An arginine stands out at this site on the target, a gp16 family protein from Enterobacteriaceae: the starting 83-residue minibinder meets it with both backbone hydrogen bonds and side-chain packing. All structures and binding outcomes here are computed predictions, not laboratory measurements.

Target sequence: MRANTIKLIHVARRSLGLDDETYRSMLASVVPGKSSCRDMSDAQLNKVLETMKTRGFSPVPRPKPVVPAGIAGKIRTIWTVMHRQGFVTRNDDAAIDAYVRRITRLRNGGEGVAKLVWLRDDHAMAVLETLKKWHMRCMLEHLPGNGLKPTYERTCERYQQLQSK

Starting binder: SREEGRREFGKYFNKIAQMPTNKELAKVARESLREIMKKAGKYNEELLEKLASQILEYFKNPDPEKLIKAVDQFEEEFLKLFQ

Co-folded model of the target and the binder:
Amino acid sequence: MRANTIKLIHVARRSLGLDDETYRSMLASVVPGKSSCRDMSDAQLNKVLETMKTRGFSPVPRPKPVVPAGIAGKIRTIWTVMHRQGFVTRNDDAAIDAYVRRITRLRNGGEGVAKLVWLRDDHAMAVLETLKKWHMRCMLEHLPGNGLKPTYERTCERYQQLQSK
Amino acid sequence: SREEGRREFGKYFNKIAQMPTNKELAKVARESLREIMKKAGKYNEELLEKLASQILEYFKNPDPEKLIKAVDQFEEEFLKLFQ
Repeated sequence: MRANTIKLIHVARRSLGLDDETYRSMLASVVPGKSSCRDMSDAQLNKVLETMKTRGFSPVPRPKPVVPAGIAGKIRTIWTVMHRQGFVTRNDDAAIDAYVRRITRLRNGGEGVAKLVWLRDDHAMAVLETLKKWHMRCMLEHLPGNGLKPTYERTCERYQQLQSK
Repeated sequence: SREEGRREFGKYFNKIAQMPTNKELAKVARESLREIMKKAGKYNEELLEKLASQILEYFKNPDPEKLIKAVDQFEEEFLKLFQ
């Protein structure tokens, strides 16, 4: 029912902590050209609600999750380091959000999360791990093989030593 | 089908994105794509190298905005394998 779907969308907005600008941006990303539930069909409203569920909203109680802001901070930190190292050309929210959207879309069978700040724990960890692999591959292009299975932390240390010379 | 193609594209992309080096990524990207093309009955080595080159340039692209465009273009060619 339309009214129940709109009610759940409002519950989801509050649960995800979306401010008005972020919420309307999310609506427009799901249904291009529309930034209000008032302008949407029942099918479009259901799509919005399903998108919010993909971002970790559940209409049923769940165990308390780990706060996503910490993982988002790690993602931003790694991106900033990659930009300083010359592996990415931009270090702004639009660039990071584009990466987040593409990775989460591919992992969720076509649905993506449009903004880093919207990520929930499961998607945030997936994005973080994928980004670490990309960063590791970039660094390993500049490092000789040492016969050991590379780890992200060890690779970062080796790369920093190379750069200090 | 297009739906099947999207599911297989997600699996393909996620698999190669987890490779620890660019050399291993390139190897797995080609091997996995070859298997997919053979299962689709559309294997062609020239087409394989064209598609593999496209996805490998994506993984080397430092511009995030061009990243979306490149992946979308590759996805459309990939989906043709399931038509």

That arginine is the target's R137, and its R90, R102 and R105 add more positive charge to the site. Every change is made in the binder, and each design is compared with the parent sequence, the best one so far.

## Design 1: F13L

What's the binding verdict on F13L?

Prediction: Unfavorable, with much weaker binding. In the parent sequence, F13 on helix 1 rests against the target's L106. With leucine there, the binder has no reliable placement on the target. Leucine is still hydrophobic, so the ring's size or flat shape probably matters.

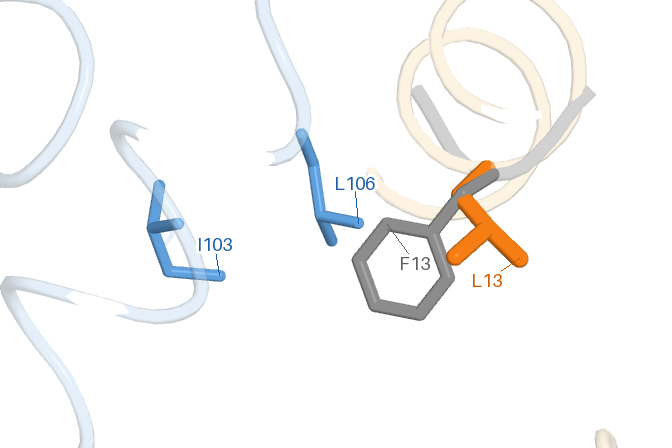
F13L beside target I103 and L106, with the old side chain in gray, the new one in orange and target residues in blue. Here and below, any dashes link polar atoms that lie close in one sampled model; a bond that most other predictions lack is treated as absent in the text.

## Design 2: E65K

What is the expected affinity change for E65K?

Prediction: A large decrease. E65 on helix 4 lies against the target's R90 and forms a salt bridge with it, whereas the variant yields no trustworthy complex. Reversing the charge likely turns attraction into repulsion.

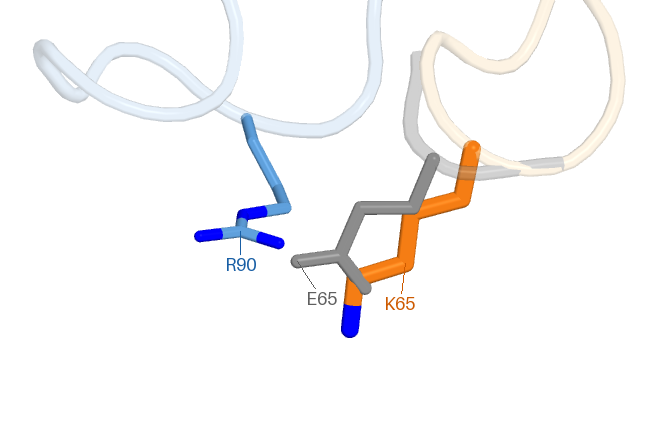
E65K with target R90.

## Design 3: N14D

True or false: the N14D variant and the parent sequence bind about equally?

Prediction: True. N14 on helix 1 only grazes the target's L106 and R107. Aspartate gains a salt bridge to R107, but binder E65 stops packing against target R90, perhaps offsetting the gain. The change is not kept.

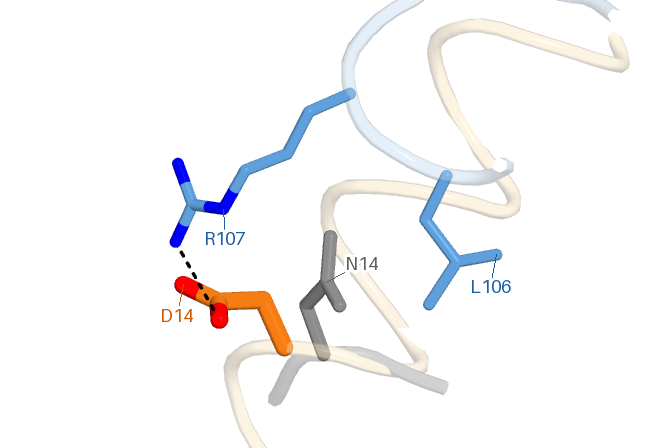
N14D near target L106 and R107.

## Design 4: L25Y

Would L25Y hurt the binder's grip?

Prediction: Yes, it would weaken binding. Leucine and tyrosine at this helix 2 position both lean on the target's R137, though the variant loses the packing of binder E65 against target R90. The larger, more polar ring may fit less well.

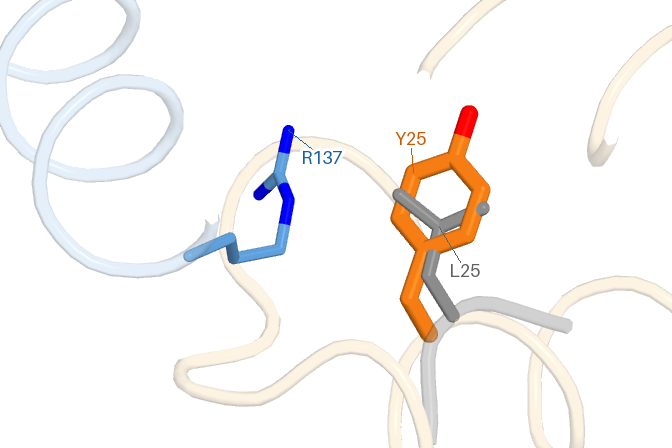
L25Y beside target R137.

## Design 5: N14Q/P62T

What's the verdict on N14Q/P62T?

Prediction: Neutral, with binding essentially unchanged. Q14 merely brushes the target's R107. In the loop, T62 gives up proline's packing and backbone-to-backbone bond with target T89, but retains a backbone hydrogen bond there and meets target F87 and V88. Binder P64 and E65 lose their packing against target W79 and R90. Gains and losses may cancel, and the parent sequence stays.

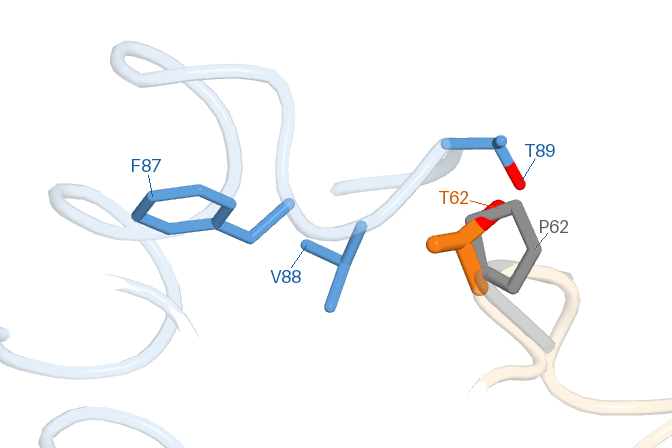
P62T with target F87, V88 and T89.

## Design 6: Q18D/N22R

What's the binding verdict on Q18D/N22R?

Prediction: Unfavorable, with weaker binding. Position 18 trades a hydrogen bond to the target's T130 for a salt bridge with its K133. R22 still lies against target R137 and E141, but lacks asparagine's hydrogen bond to E141 and puts a positive charge near R137. Either change could be responsible.

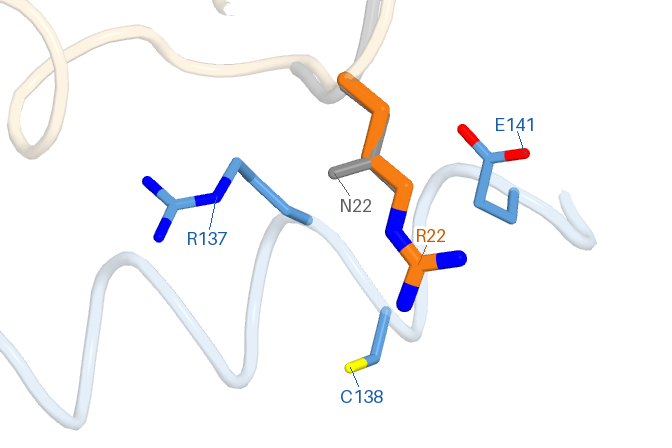
N22R near target R137, C138 and E141.

## Design 7: P62I/P64I

How is affinity expected to change with P62I/P64I?

Prediction: It increases. I62 preserves the backbone bonding and packing with the target's T89 and also reaches its F87. On helix 4, position 64 moves from target W79 to A95 and Y99. Larger hydrophobic side chains plausibly cover these patches better, though neither change is tested alone. This becomes the parent sequence.

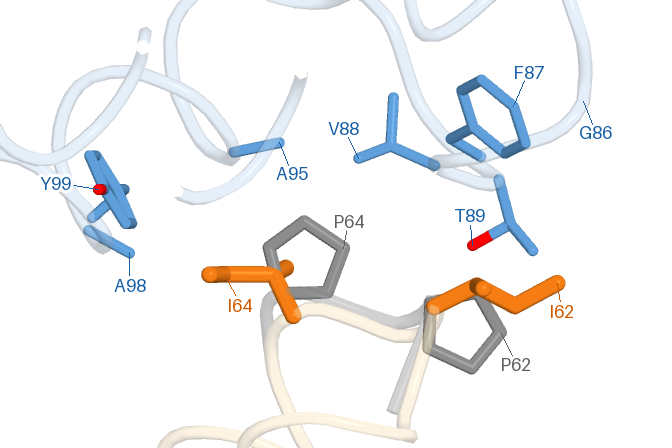
P62I/P64I among target F87, T89, A95 and Y99.

## Design 8: Q18D

True or false: the Q18D variant binds about as well as the parent sequence?

Prediction: False; it binds far worse. Q18 on helix 1 hydrogen-bonds to the target's T130. The shorter aspartate only skims target K133 and R137, this time without a salt bridge. Glutamine's reach and its ability to donate a hydrogen bond seem to suit this spot.

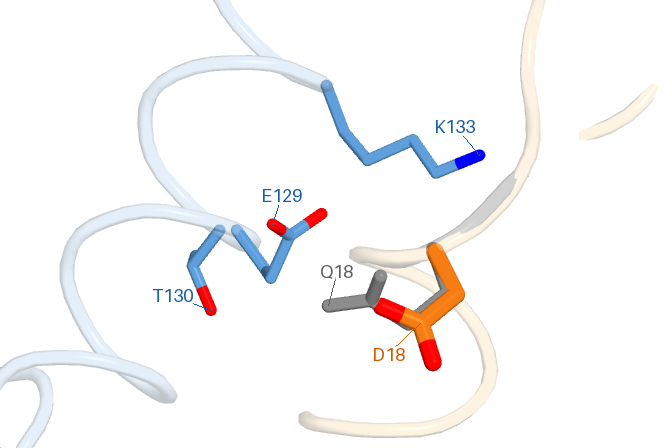
Q18D with target E129, T130 and K133.

## Design 9: E65F

Would E65F loosen the binder's hold?

Prediction: No, binding should hold steady. The salt bridge to the target's R90 disappears, but the ring settles against its R90, A94, A95 and A98, while binder I64 picks up target W79. Packing apparently substitutes for charge pairing. The parent sequence keeps E65.

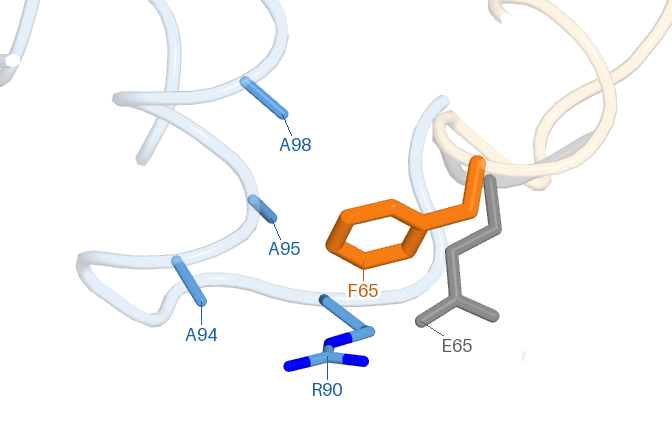
E65F beside target R90, A94, A95 and A98.

## Design 10: I68Y

What's the verdict on I68Y?

Prediction: Unfavorable; binding weakens. Like isoleucine, tyrosine at this helix 4 position touches the target's A98 and R102. However, binder I62 loses packing and a backbone hydrogen bond with target T89, and I64 exchanges target Y99 for W79. The bulky ring may nudge its neighbors out of place.

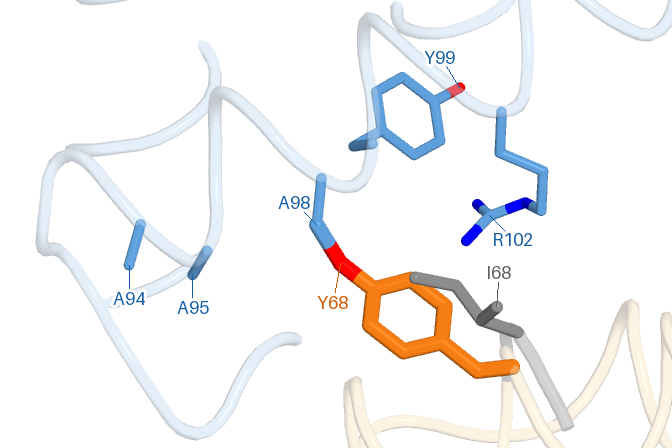
I68Y among target A95, A98, Y99 and R102.

## Design 11: L25G

What's the binding verdict on L25G?

Prediction: Strongly unfavorable, with much weaker binding. Glycine removes the side chain that rests on the target's R137, and no dependable binding arrangement emerges. Its flexibility may also unsettle helix 2.

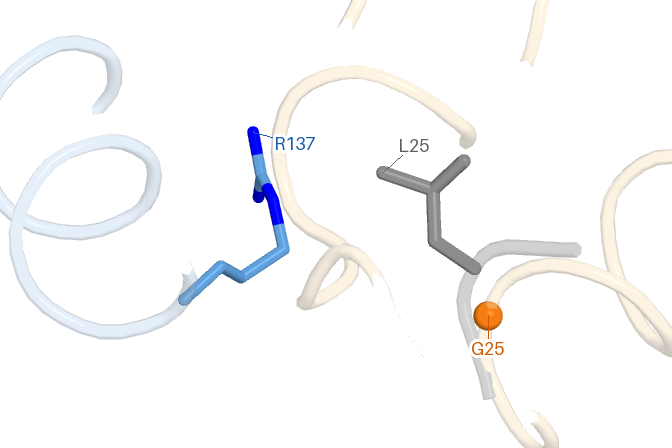
L25G near target R137, with the variant overlaid on the pose of the parent sequence.

## Design 12: F59M/I62P

What affinity change is expected for F59M/I62P?

Prediction: An increase. On helix 3, F59 packs against the target's R137, whereas M59 makes a backbone hydrogen bond to its W134. The restored P62 holds on to target T89 and touches V88 instead of F87. Binder I64 gains target W79, while binder F13 and V71 lose packing against I103 and R102. These mixed shifts do not clearly explain the gain. Both changes carry forward, alongside I64.

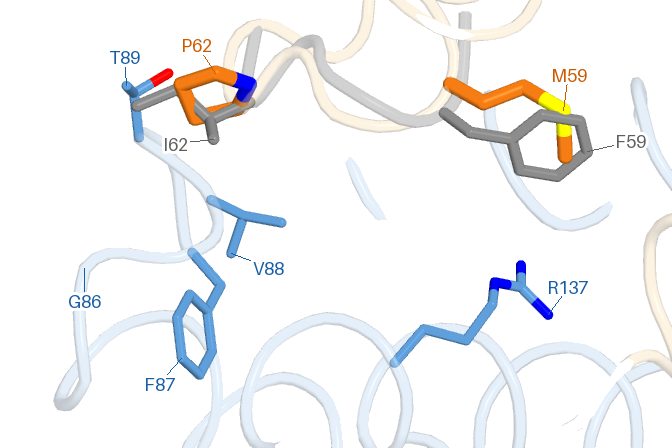
F59M/I62P with target F87, V88, T89 and R137.

## Design 13: A17F/E75A

True or false: A17F/E75A leaves binding about the same?

Prediction: False; the variant binds far worse. F17 retains the backbone bond to the target's R137 and adds packing against its I103, L106, R107 and T130. A75 forfeits glutamate's salt bridges to target R102 and R105. Binder Y58 now engages R102, but Q18 loses its bond to T130, and P62 loses some contact with the target's loop. Crowding at 17, lost charge at 75 or both could be the cause.

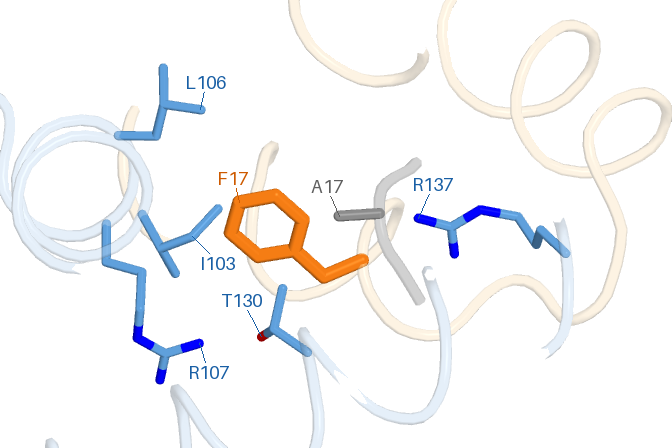
A17F among target I103, L106, R107, T130 and R137.

## Design 14: V71E

Would V71E hurt the binder's grip?

Prediction: No, it would improve it. V71 on helix 4 hardly reaches the target's R102, while glutamate lies along it and forms a salt bridge. Binder F13 also gains packing against target R102 and I103. The longer, acidic side chain seems to outweigh the costs: binder D72 loses its bridges to R102 and R105, I64 leaves target W79, and binder R6 nears the like-charged R105. This is the new parent sequence.

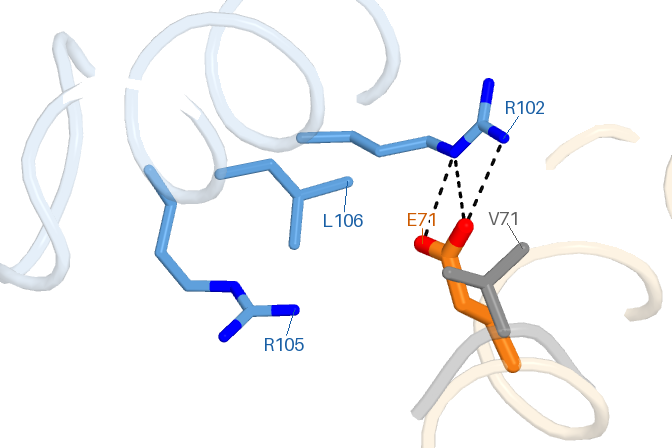
V71E beside target R102, R105 and L106.

## Design 15: P20Q/L25F

What's the verdict on P20Q/L25F?

Prediction: Unfavorable, with weaker binding. In the loop, Q20 presses on the target's K133 and M136, which proline only grazes, and F25 stays against its R137. Yet binder Q18 loses its bond to target T130, and N22 slips off R137. A poorly fitting ring at 25 would agree with L25Y, but P20Q may contribute.

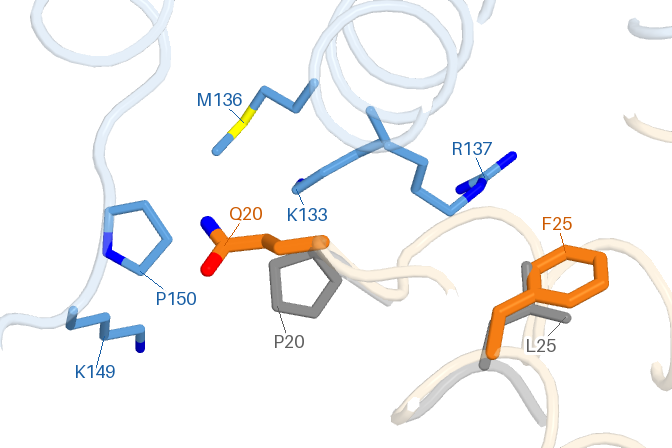
P20Q/L25F with target K133, M136, R137 and P150.

## Design 16: P62N/D63L

What's the binding verdict on P62N/D63L?

Prediction: Unfavorable by a wide margin. L63 sits against the target's T89 more fully than aspartate does, but N62 loses proline's backbone bonds to T89 and its packing there and on V88. Binder F13 and I68 also come away from target R102 and A98, although E71 adds a bridge to R105. A reshaped binder loop is a plausible cause.

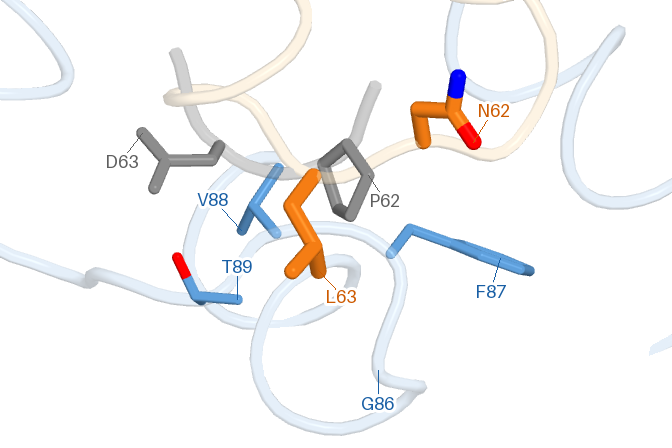
P62N/D63L near target G86, F87, V88 and T89.

## Design 17: P20A/E65T

What is the expected affinity change for P20A/E65T?

Prediction: A decrease. A20 gains packing against the target's K133 and M136, while T65 replaces the salt bridge to its R90 with a hydrogen bond. The cost could come from the missing charge, a more flexible loop without proline, or both.

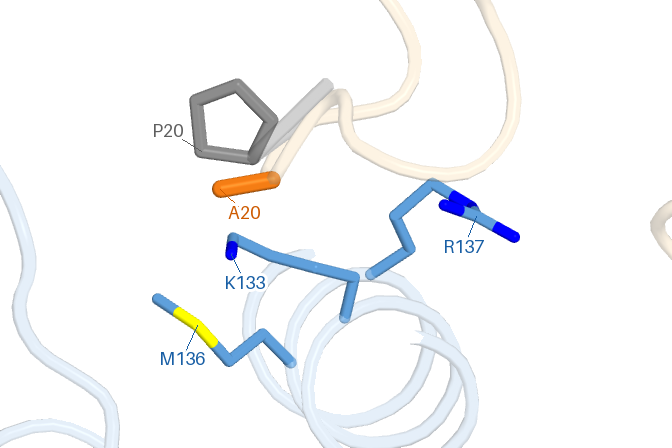
P20A beside target K133, M136 and R137.

## Design 18: F9A/A17V

True or false: the F9A/A17V variant and the parent sequence bind about equally?

Prediction: True. A9 gives up phenylalanine's contact with the target's L106, while V17 keeps the backbone bond to target R137 and adds packing against T130. Binder P20 and I64 gain packing as F13 and N22 lose some. The changes may each be mild or may offset one another, and neither is kept.

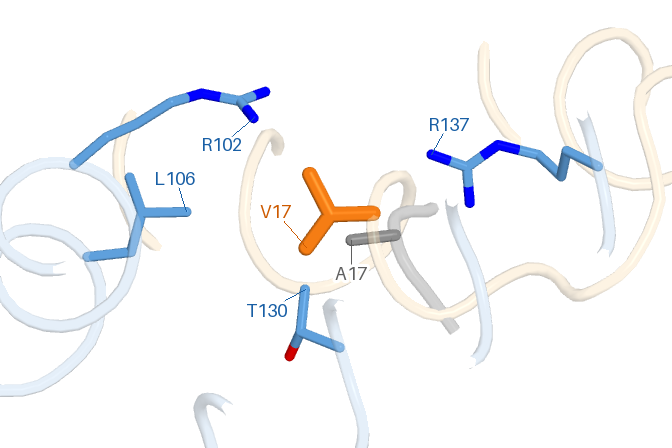
A17V with target R102, L106, T130 and R137.

## What does this target want from a binder?

Design 14 is the best overall. It differs from the start by F59M/P64I/V71E, has a confidently modelled interface and is predicted to bind far better.

Final binder: SREEGRREFGKYFNKIAQMPTNKELAKVARESLREIMKKAGKYNEELLEKLASQILEYMKNPDIEKLIKAEDQFEEEFLKLFQ

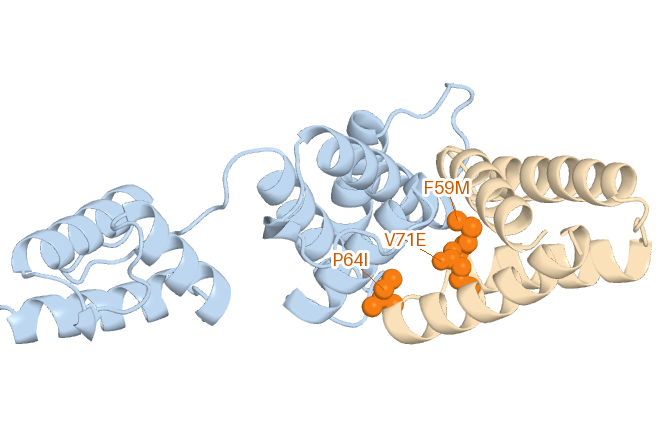
The final complex, with the target in pale blue, the binder in pale orange and side chains that differ from the start as orange spheres.

The predictions favor acidic side chains on helix 4 facing the target's arginines: E71 at R102 most clearly, along with E75 at R105 and E65 at R90. Phenylalanine serves about as well at 65. Isoleucines at binder positions 64 and 68 suit the target's A95, A98 and Y99.

At the target's L106, the predictions favor an aromatic F13, and at its T130, the neutral amide of Q18. Target R137 is held by the backbone of binder A17 and M19 and by the side chains of L25 and N22, whose amide also bonds to target E141. Binder M59 offers a backbone bond to target W134, and position 62 does so to target T89, whether it is proline, isoleucine or threonine.

The predictions argue against lysine at 65, leucine at 13, aspartate at 18, glycine or a bulky ring at 25, tyrosine at 68, and loop changes that abandon backbone bonding to T89. Added packing is not enough to improve predicted binding when it comes at the expense of these polar contacts.